Scientist: The target is a DUF5071 domain-containing protein from Paenibacillus, possibly just one domain of it, and the starting design is an 82-residue minibinder.

Target sequence: MVRSQDFIPRHKSDFNNINQLKRLEKEQIRPIIAELFTWLKDSNWPISSEIRNILFQFDMDLVPDLKKILKSDDSNWKYFILEDFCRYLPNNVIGEIALELEELSMHPSLDDKMEEVDRIAGEILESLNNG

Starting binder: MTEEEFEAELERAKEKLKRLRKLMLAKLAKMEEEGASEEDAEELRTMARNYRDLKLAARNGIPVDAEEVEELAERVERFAAR

Backbone model:
Amino acid sequence: MVRSQDFIPRHKSDFNNINQLKRLEKEQIRPIIAELFTWLKDSNWPISSEIRNILFQFDMDLVPDLKKILKSDDSNWKYFILEDFCRYLPNNVIGEIALELEELSMHPSLDDKMEEVDRIAGEILESLNNG
Amino acid sequence: MTEEEFEAELERAKEKLKRLRKLMLAKLAKMEEEGASEEDAEELRTMARNYRDLKLAARNGIPVDAEEVEELAERVERFAAR
Repeated sequence: MVRSQDFIPRHKSDFNNINQLKRLEKEQIRPIIAELFTWLKDSNWPISSEIRNILFQFDMDLVPDLKKILKSDDSNWKYFILEDFCRYLPNNVIGEIALELEELSMHPSLDDKMEEVDRIAGEILESLNNG
Repeated sequence: MTEEEFEAELERAKEKLKRLRKLMLAKLAKMEEEGASEEDAEELRTMARNYRDLKLAARNGIPVDAEEVEELAERVERFAAR
């Protein structure tokens, strides 16, 4: 039996493992969602777009990891997750992380403000309220 | 350029960017406390985006143009003095 953990990317250009992941069923990817999110810490990494495409297959399964990232101290990771990933998620998923988005918008750290995390979180919340 | 020279230049860029980050955060804290004009807020945003691009290039081992770092440094230092 092929285990999805064997195909977690090993470096920022590991397209071989990406190609293996693309052959797996959704159920096989589900256990490694958290590990895949770590490859979204920098959207400039060559594999990041492919990782986003894989993760866009999921809706509610993303919520626990999104909450963990948005509560973290990694302002660059939060910036990339909000700007390049969360903006494209459906409203039902965004609704489940609305409290975390509100906290980022209203009580940002200075590092978060410098990365515009508060502004982007507010824009996403505004879009949710208008939809 | 030798591998050694490239690594030295990259480390110099990283150190200067660390100093610029400290200056921008200190100014941001002051602006939060005292209030800021829209012009000052926009200027900080522009510098912060440029800083992020250079920081991430340096972290990824991509050559960072020393002239670009110097231009940002001059801009940040002028802004911090205002």

What does the site look like?

Colleague: It is mostly helical. One stretch of the target mixes hydrophobic L110 and M114 with charged D111, K113, E115, E116 and R119. Helical N76, Y79 and F80 and the loop residues K12, D42, N44 and W45 make up the rest. The binder's first helix lies along target L110 to M114, and its second runs from M114 and E116 toward D42 and W45. Every structure and change in binding discussed here is a prediction, with no measurement behind it.

Scientist: Call the best design so far the template, beginning with the starting binder. What does L25Q do in its first helix?

Colleague: Predicted binding is greatly reduced. Binder L25 rests against target L110 and M114. Glutamine keeps the M114 contact and adds a hydrogen bond to target D111, but lets go of L110. A polar bond seems to be a poor exchange for covering that hydrophobic surface. The template stays as it is.

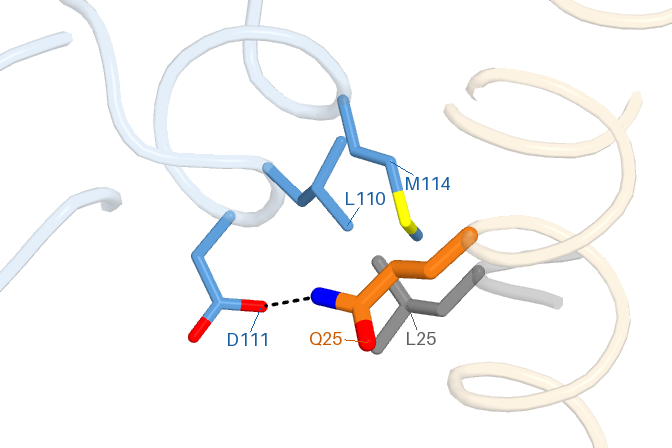
Binder substitution L25Q, with the old side chain in gray, the new one in orange, and target L110, D111 and M114 in blue. In every panel, a dashed line is a polar contact in that particular model; only those that persist from model to model count as bonds in the text.

Scientist: What about N60D+I62D, in the second helix and the loop after it?

Colleague: This candidate gives a predicted gain and becomes the template. Binder N60 hydrogen-bonds to target D42 and W45, while I62 has no stable partner. D60 keeps the W45 bond, and both new aspartates form salt bridges with target K12. Pairing with that lysine probably outweighs putting D60 near the negative D42, though this candidate cannot divide the credit between the substitutions.

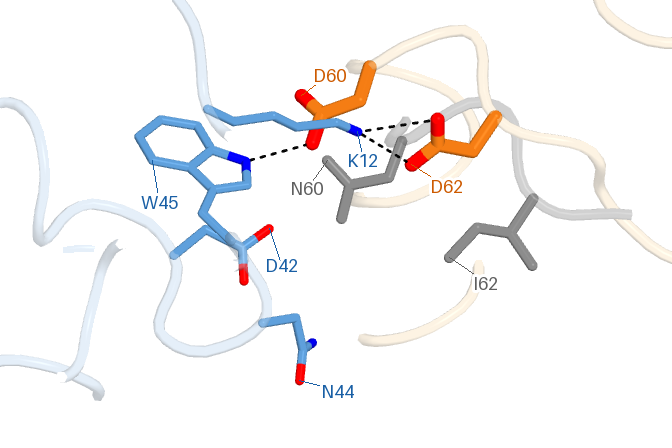
Binder substitutions N60D+I62D, with target K12, D42, N44 and W45.

Scientist: With those aspartates carried forward, how does L25V+R59N fare, one substitution in each helix?

Colleague: It brings a large predicted loss. Binder L25 now touches target L110, D111 and M114, and the shorter valine reaches only M114. Neutral N59 gives up the arginine's salt bridge to target D42. Elsewhere, binder L56 meets D42, and binder Y51 leaves M114. Either substitution could be responsible, and neither is kept.

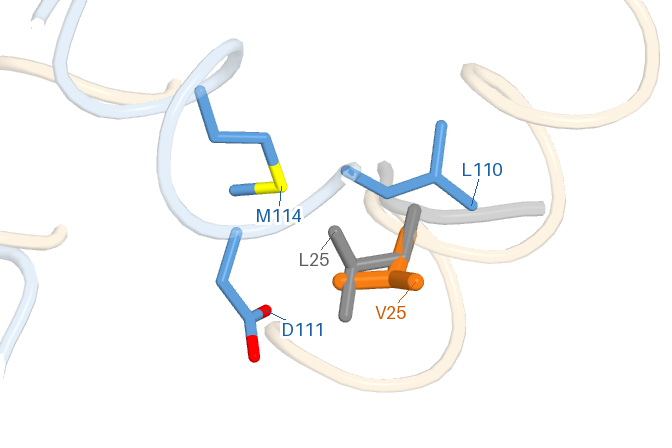
Binder substitution L25V, with target L110, D111 and M114.

Scientist: And A29V+E32D, both in the first helix?

Colleague: Predicted binding is essentially unchanged. Binder A29 only grazes target L110, and the larger valine settles against it. D32 preserves the salt bridge to target K113, but lacks the longer glutamate's close fit along that lysine. Binder L25 also loses touch with target D111. Small gains and losses may cancel, and the template stands.

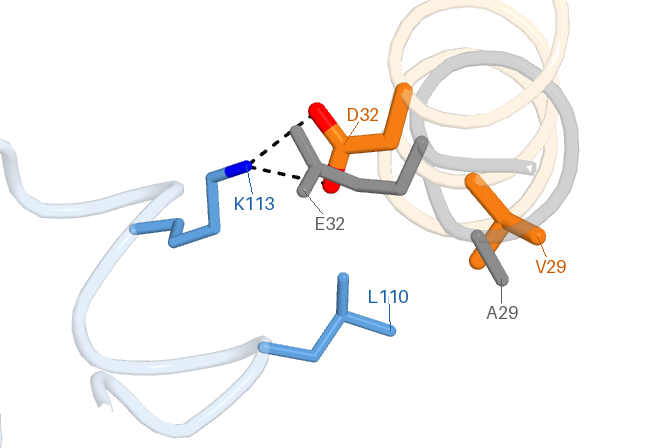
Binder substitutions A29V+E32D, with target L110 and K113.

Scientist: R21Q+R52H replaces an arginine in each helix. What happens?

Colleague: The candidate is far less likely to bind, by the model. In the template, binder R21 pairs with target D111. Binder R52 lies against target N76 and Y79, hydrogen-bonds to Y79 and forms a salt bridge with E115. The candidate cannot be placed reliably, so its contacts are unknown. Losing long, positive side chains beside acidic residues is a plausible cause, and both arginines stay.

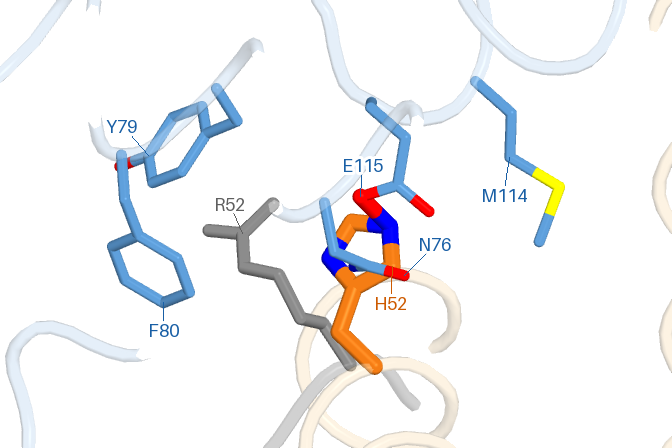
Binder substitution R52H, with target N76, Y79, F80, M114 and E115.

Scientist: How about L25G+R52N?

Colleague: The predicted effect is negative, so the template holds. Glycine has no side chain and scarcely meets target L110 and M114. N52 gives up target Y79 and E115, stays against N76, and hydrogen-bonds to D74 and the backbone of S75. The whole binder shifts: its R21, L44 and R45 find new contacts, while L28 leaves target L110, E32 no longer nestles against target K113, and R49 loses its bridge to target E116. With so much rearranged, the loss cannot be assigned to either position.

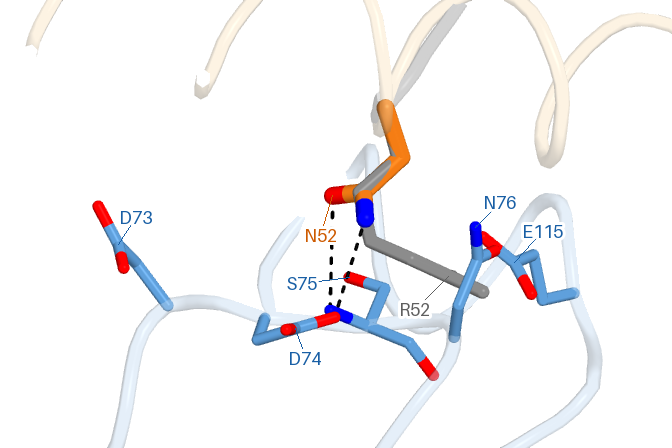
Binder substitution R52N, with the old binder laid onto the new pose, beside target D73, D74, S75, N76 and E115.

Scientist: What does R45M do on its own, in the second helix?

Colleague: It is expected to hurt badly and is not kept. Arginine and methionine both lie against target E116, so the contacts do not explain the result. One possibility is that a positive charge matters near that glutamate even without a salt bridge.

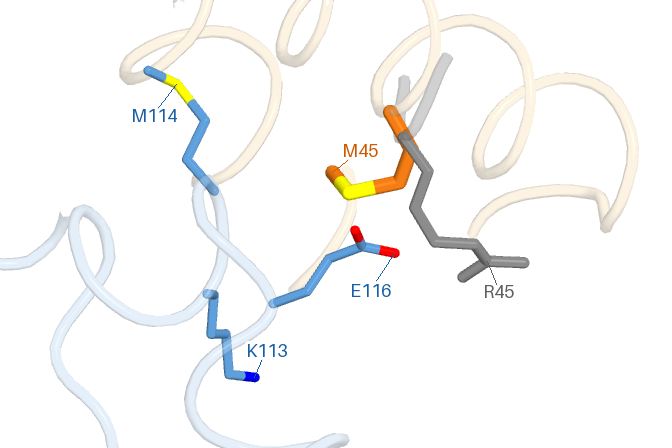
Binder substitution R45M, with target K113, M114 and E116.

Scientist: And A48R+R49Q, a turn farther along that helix?

Colleague: Predicted binding is reduced. Binder A48 only brushes target M114, whereas R48 presses against M114 and E116, forms a salt bridge with E116 and hydrogen-bonds to the K113 backbone. Q49 loses the old arginine's bridge to E116. Binder D53 and K55 gain polar contacts with target N44 and E115, but binder L25 and L28 both come off target L110, and L25 off D111. The added polar contacts may not repay that loosening of the first helix. The template is retained.

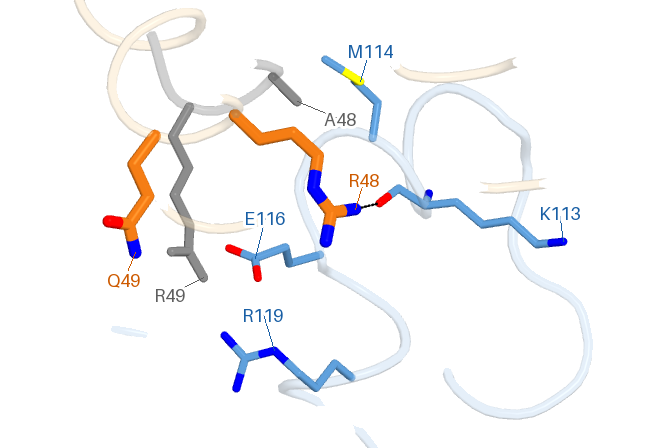
Binder substitutions A48R+R49Q, with target K113, M114, E116 and R119.

Scientist: What comes of D62G in the loop?

Colleague: A predicted loss. Binder D62 forms a salt bridge with target K12, and glycine makes no lasting contact. This single substitution supports a role for the charge pair, although glycine may also make the loop floppier. D62 stays.

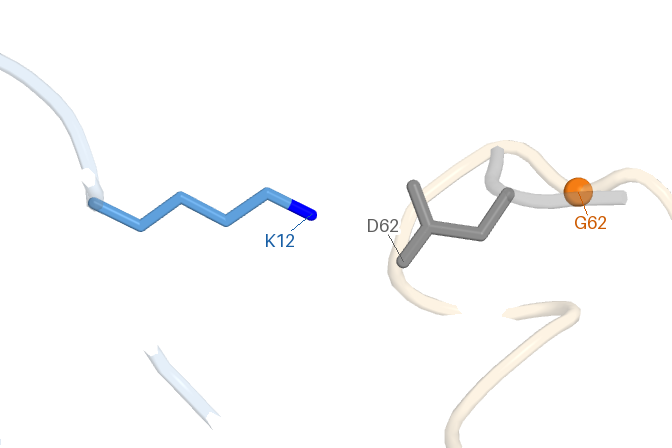
Binder substitution D62G, with target K12.

Scientist: How does R59F+D60E do, just before that loop?

Colleague: Its predicted effect is strongly negative. F59 finds no stable partner in place of the arginine's bridge to target D42. E60 still leans on target W45, but loses the hydrogen bond to it and the bridge to target K12. Glutamate has the same charge as aspartate, so its extra length may spoil the geometry. The two effects cannot be separated, and the candidate is dropped.

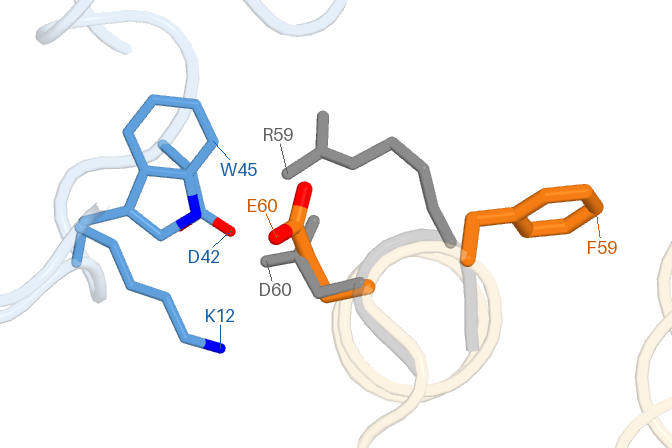
Binder substitutions R59F+D60E, with target K12, D42 and W45.

Scientist: What about K55W in the second helix?

Colleague: Predicted binding is improved, and this becomes the template. Binder K55 hydrogen-bonds to target N76, which tryptophan merely skims, so the local contacts do not explain the gain. Elsewhere, binder R21 and L44 move against target M114, and R21 adds a salt bridge to target E115. Meanwhile binder Y51 leaves M114, and R59 and D60 lose their bridges to target D42 and K12. The bulky ring may act indirectly, by changing how the helices settle.

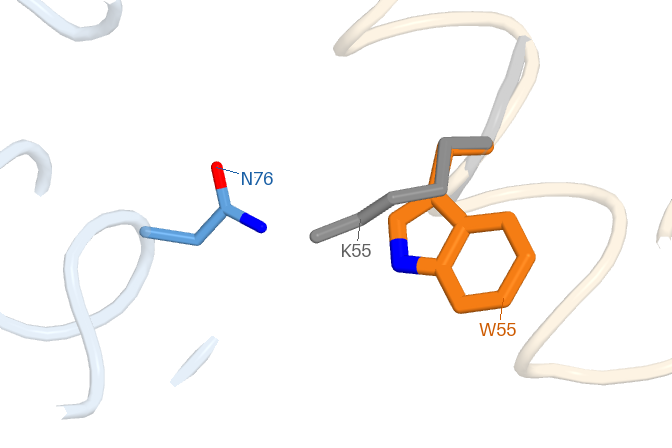
Binder substitution K55W, with target N76.

Scientist: The template now carries N60D+I62D+K55W. What does R21L do to it?

Colleague: There is a large predicted loss. Binder R21 bridges to target D111 and E115 while lying against M114. Leucine cannot pair with either acid and hardly reaches M114. Binder R59 regains target D42, but L28 and R52 lose contact with target K113 and N76, respectively. The position appears to need arginine's reach and charge, and R21 stays.

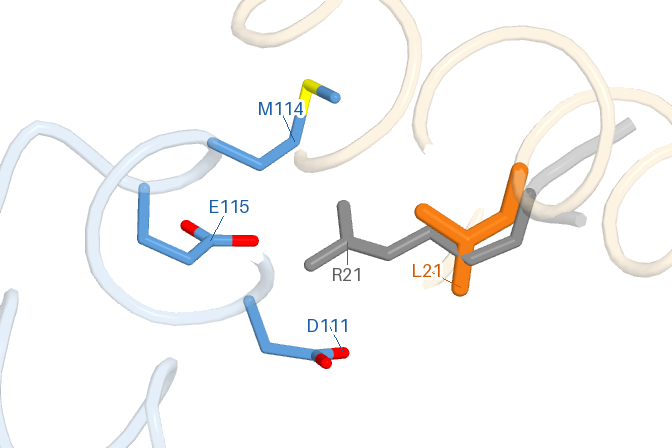
Binder substitution R21L, with target D111, M114 and E115.

Scientist: And L25I+E32K in the first helix?

Colleague: Predicted binding falls sharply. Isoleucine keeps target L110 and M114 but misses D111. Reversing the charge at binder position 32 removes the salt bridge and close fit with target K113, leaving only glancing contact with P108 and L110. Binder Y51 replaces L44 against M114, and binder R52 leaves target N76. Repulsion between the lysines is plausible, but isoleucine's different branching may contribute too. Neither is carried forward.

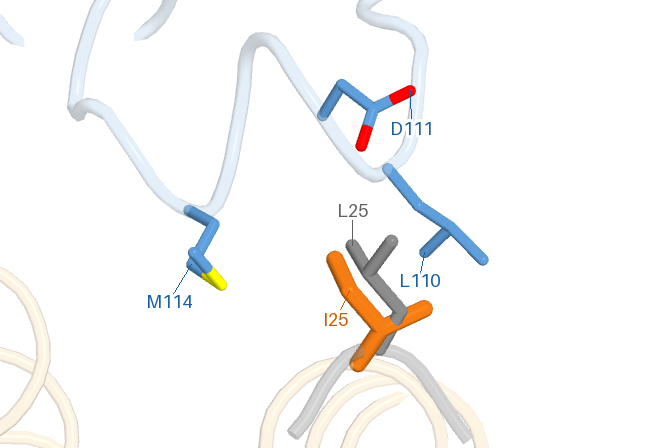
Binder substitution L25I, with target L110, D111 and M114.

Scientist: What is the result of R21Q+L25V?

Colleague: By the model, this candidate is much less likely to bind, and it is set aside. Q21 offers a hydrogen bond to target D111 in place of the arginine's salt bridges and M114 contact. V25 touches only target L110, and binder A48 also loses M114. The pair seems to weaken both the charge pairing and the enclosure of that methionine.

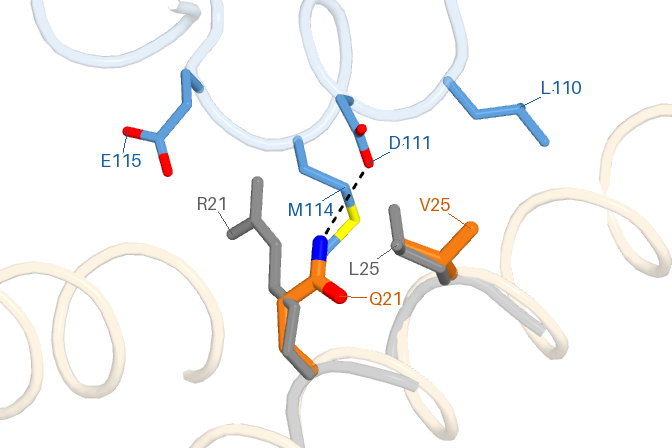
Binder substitutions R21Q+L25V, with target L110, D111, M114 and E115.

Scientist: How does R45I fare?

Colleague: It is expected to hurt greatly. Binder R45 rests against target E116, but the candidate has no trustworthy placement to compare. Methionine and isoleucine differ in shape yet both bring large predicted losses, which suggests that a hydrophobic side chain cannot stand in for arginine here. The template keeps R45.

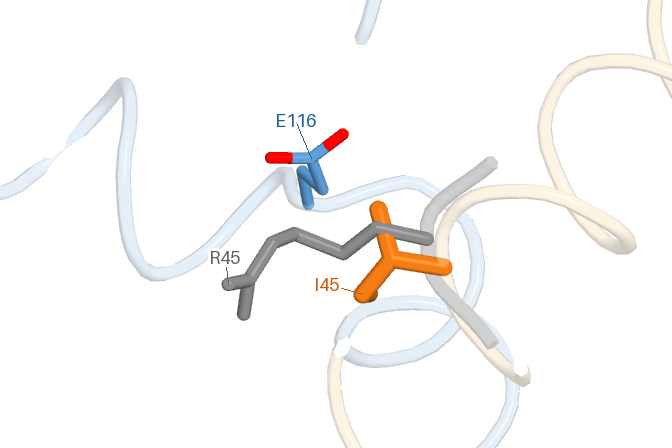
Binder substitution R45I, with target E116.

Scientist: What about M24V+R52Y, across the two helices?

Colleague: Predicted binding is much reduced. Binder M24 lies against target M114, while R52 spans target N76, Y79 and F80, with its hydrogen bond to Y79 and bridge to E115. Valine is shorter than methionine, and tyrosine cannot supply the positive charge. Either might matter, but the new pose is too uncertain to read. The template is unaltered.

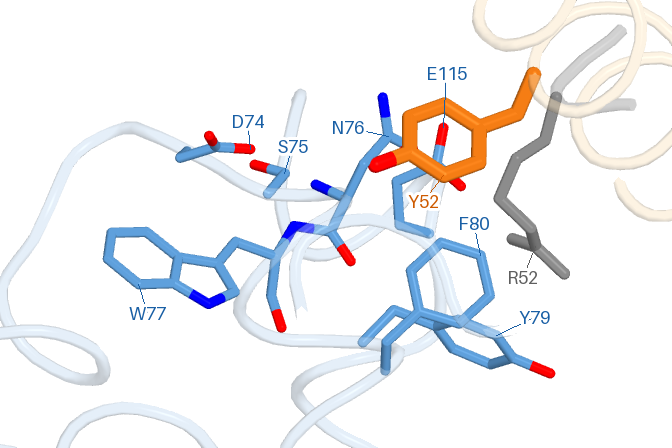
Binder substitution R52Y, with the candidate laid onto the earlier design's pose, beside target D74, S75, N76, W77, Y79, F80 and E115.

Scientist: And A48K+R59L in the second helix?

Colleague: The predicted loss is large, and neither substitution is kept. In the template, little A48 fits against target M114, and R59 makes only faint contact with target D42 and W45. Lysine might crowd the space beside M114, but with no dependable pose and two substitutions together, that remains a guess.

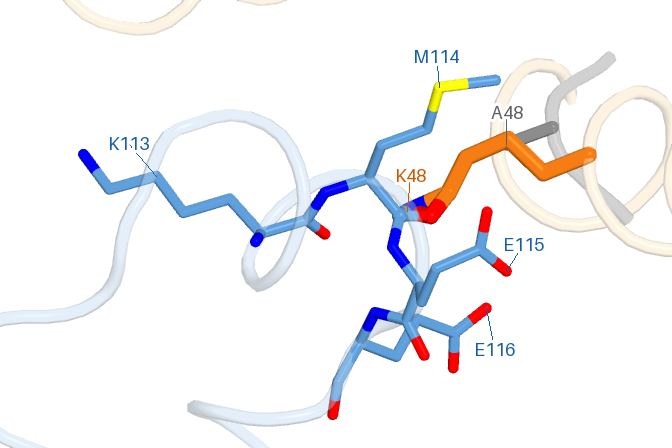
Binder substitution A48K, with target K113, M114, E115 and E116.

Scientist: Which design comes out best overall?

Colleague: The template carrying K55W+N60D+I62D. Its predicted binding is greatly improved over the start, and its interface is modelled with confidence.

Final binder: MTEEEFEAELERAKEKLKRLRKLMLAKLAKMEEEGASEEDAEELRTMARNYRDLWLAARDGDPVDAEEVEELAERVERFAAR

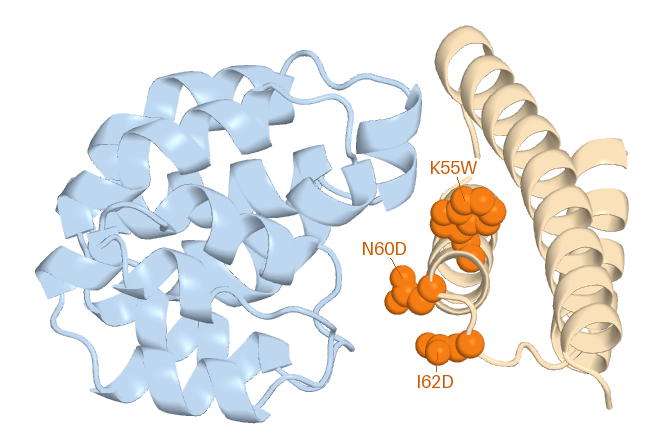
The whole final complex, with the target in pale blue, the binder in pale orange, and the side chains changed by K55W+N60D+I62D as orange spheres.

Scientist: So what does this target want from a binder?

Colleague: The predictions favor a hydrophobic center ringed by matching charges. Binder M24, L25, L28, L44 and A48 surround target M114, while L25, L28 and A29 cover target L110. Leucine is favored at 25, though only glutamine is tested alone there. A small residue seems to suit 48, on the evidence of paired substitutions.

Around that center, they favor binder arginines at 21 for target D111 and E115, at 45 beside target E116, and, less directly shown, at 52 for target Y79 and E115. Acidic binder residues suit the target's lysines, with position 32 facing K113 and D62 facing K12, while binder D60 holds a hydrogen bond to target W45. Tryptophan is preferred to lysine at 55, apparently for indirect reasons.

The predictions argue against neutralizing those arginines, making position 25 polar or removing the acid at 62, and more tentatively against a positive charge facing target K113. They also disfavor new polar contacts that come at the cost of the hydrophobic fit on target L110 and M114.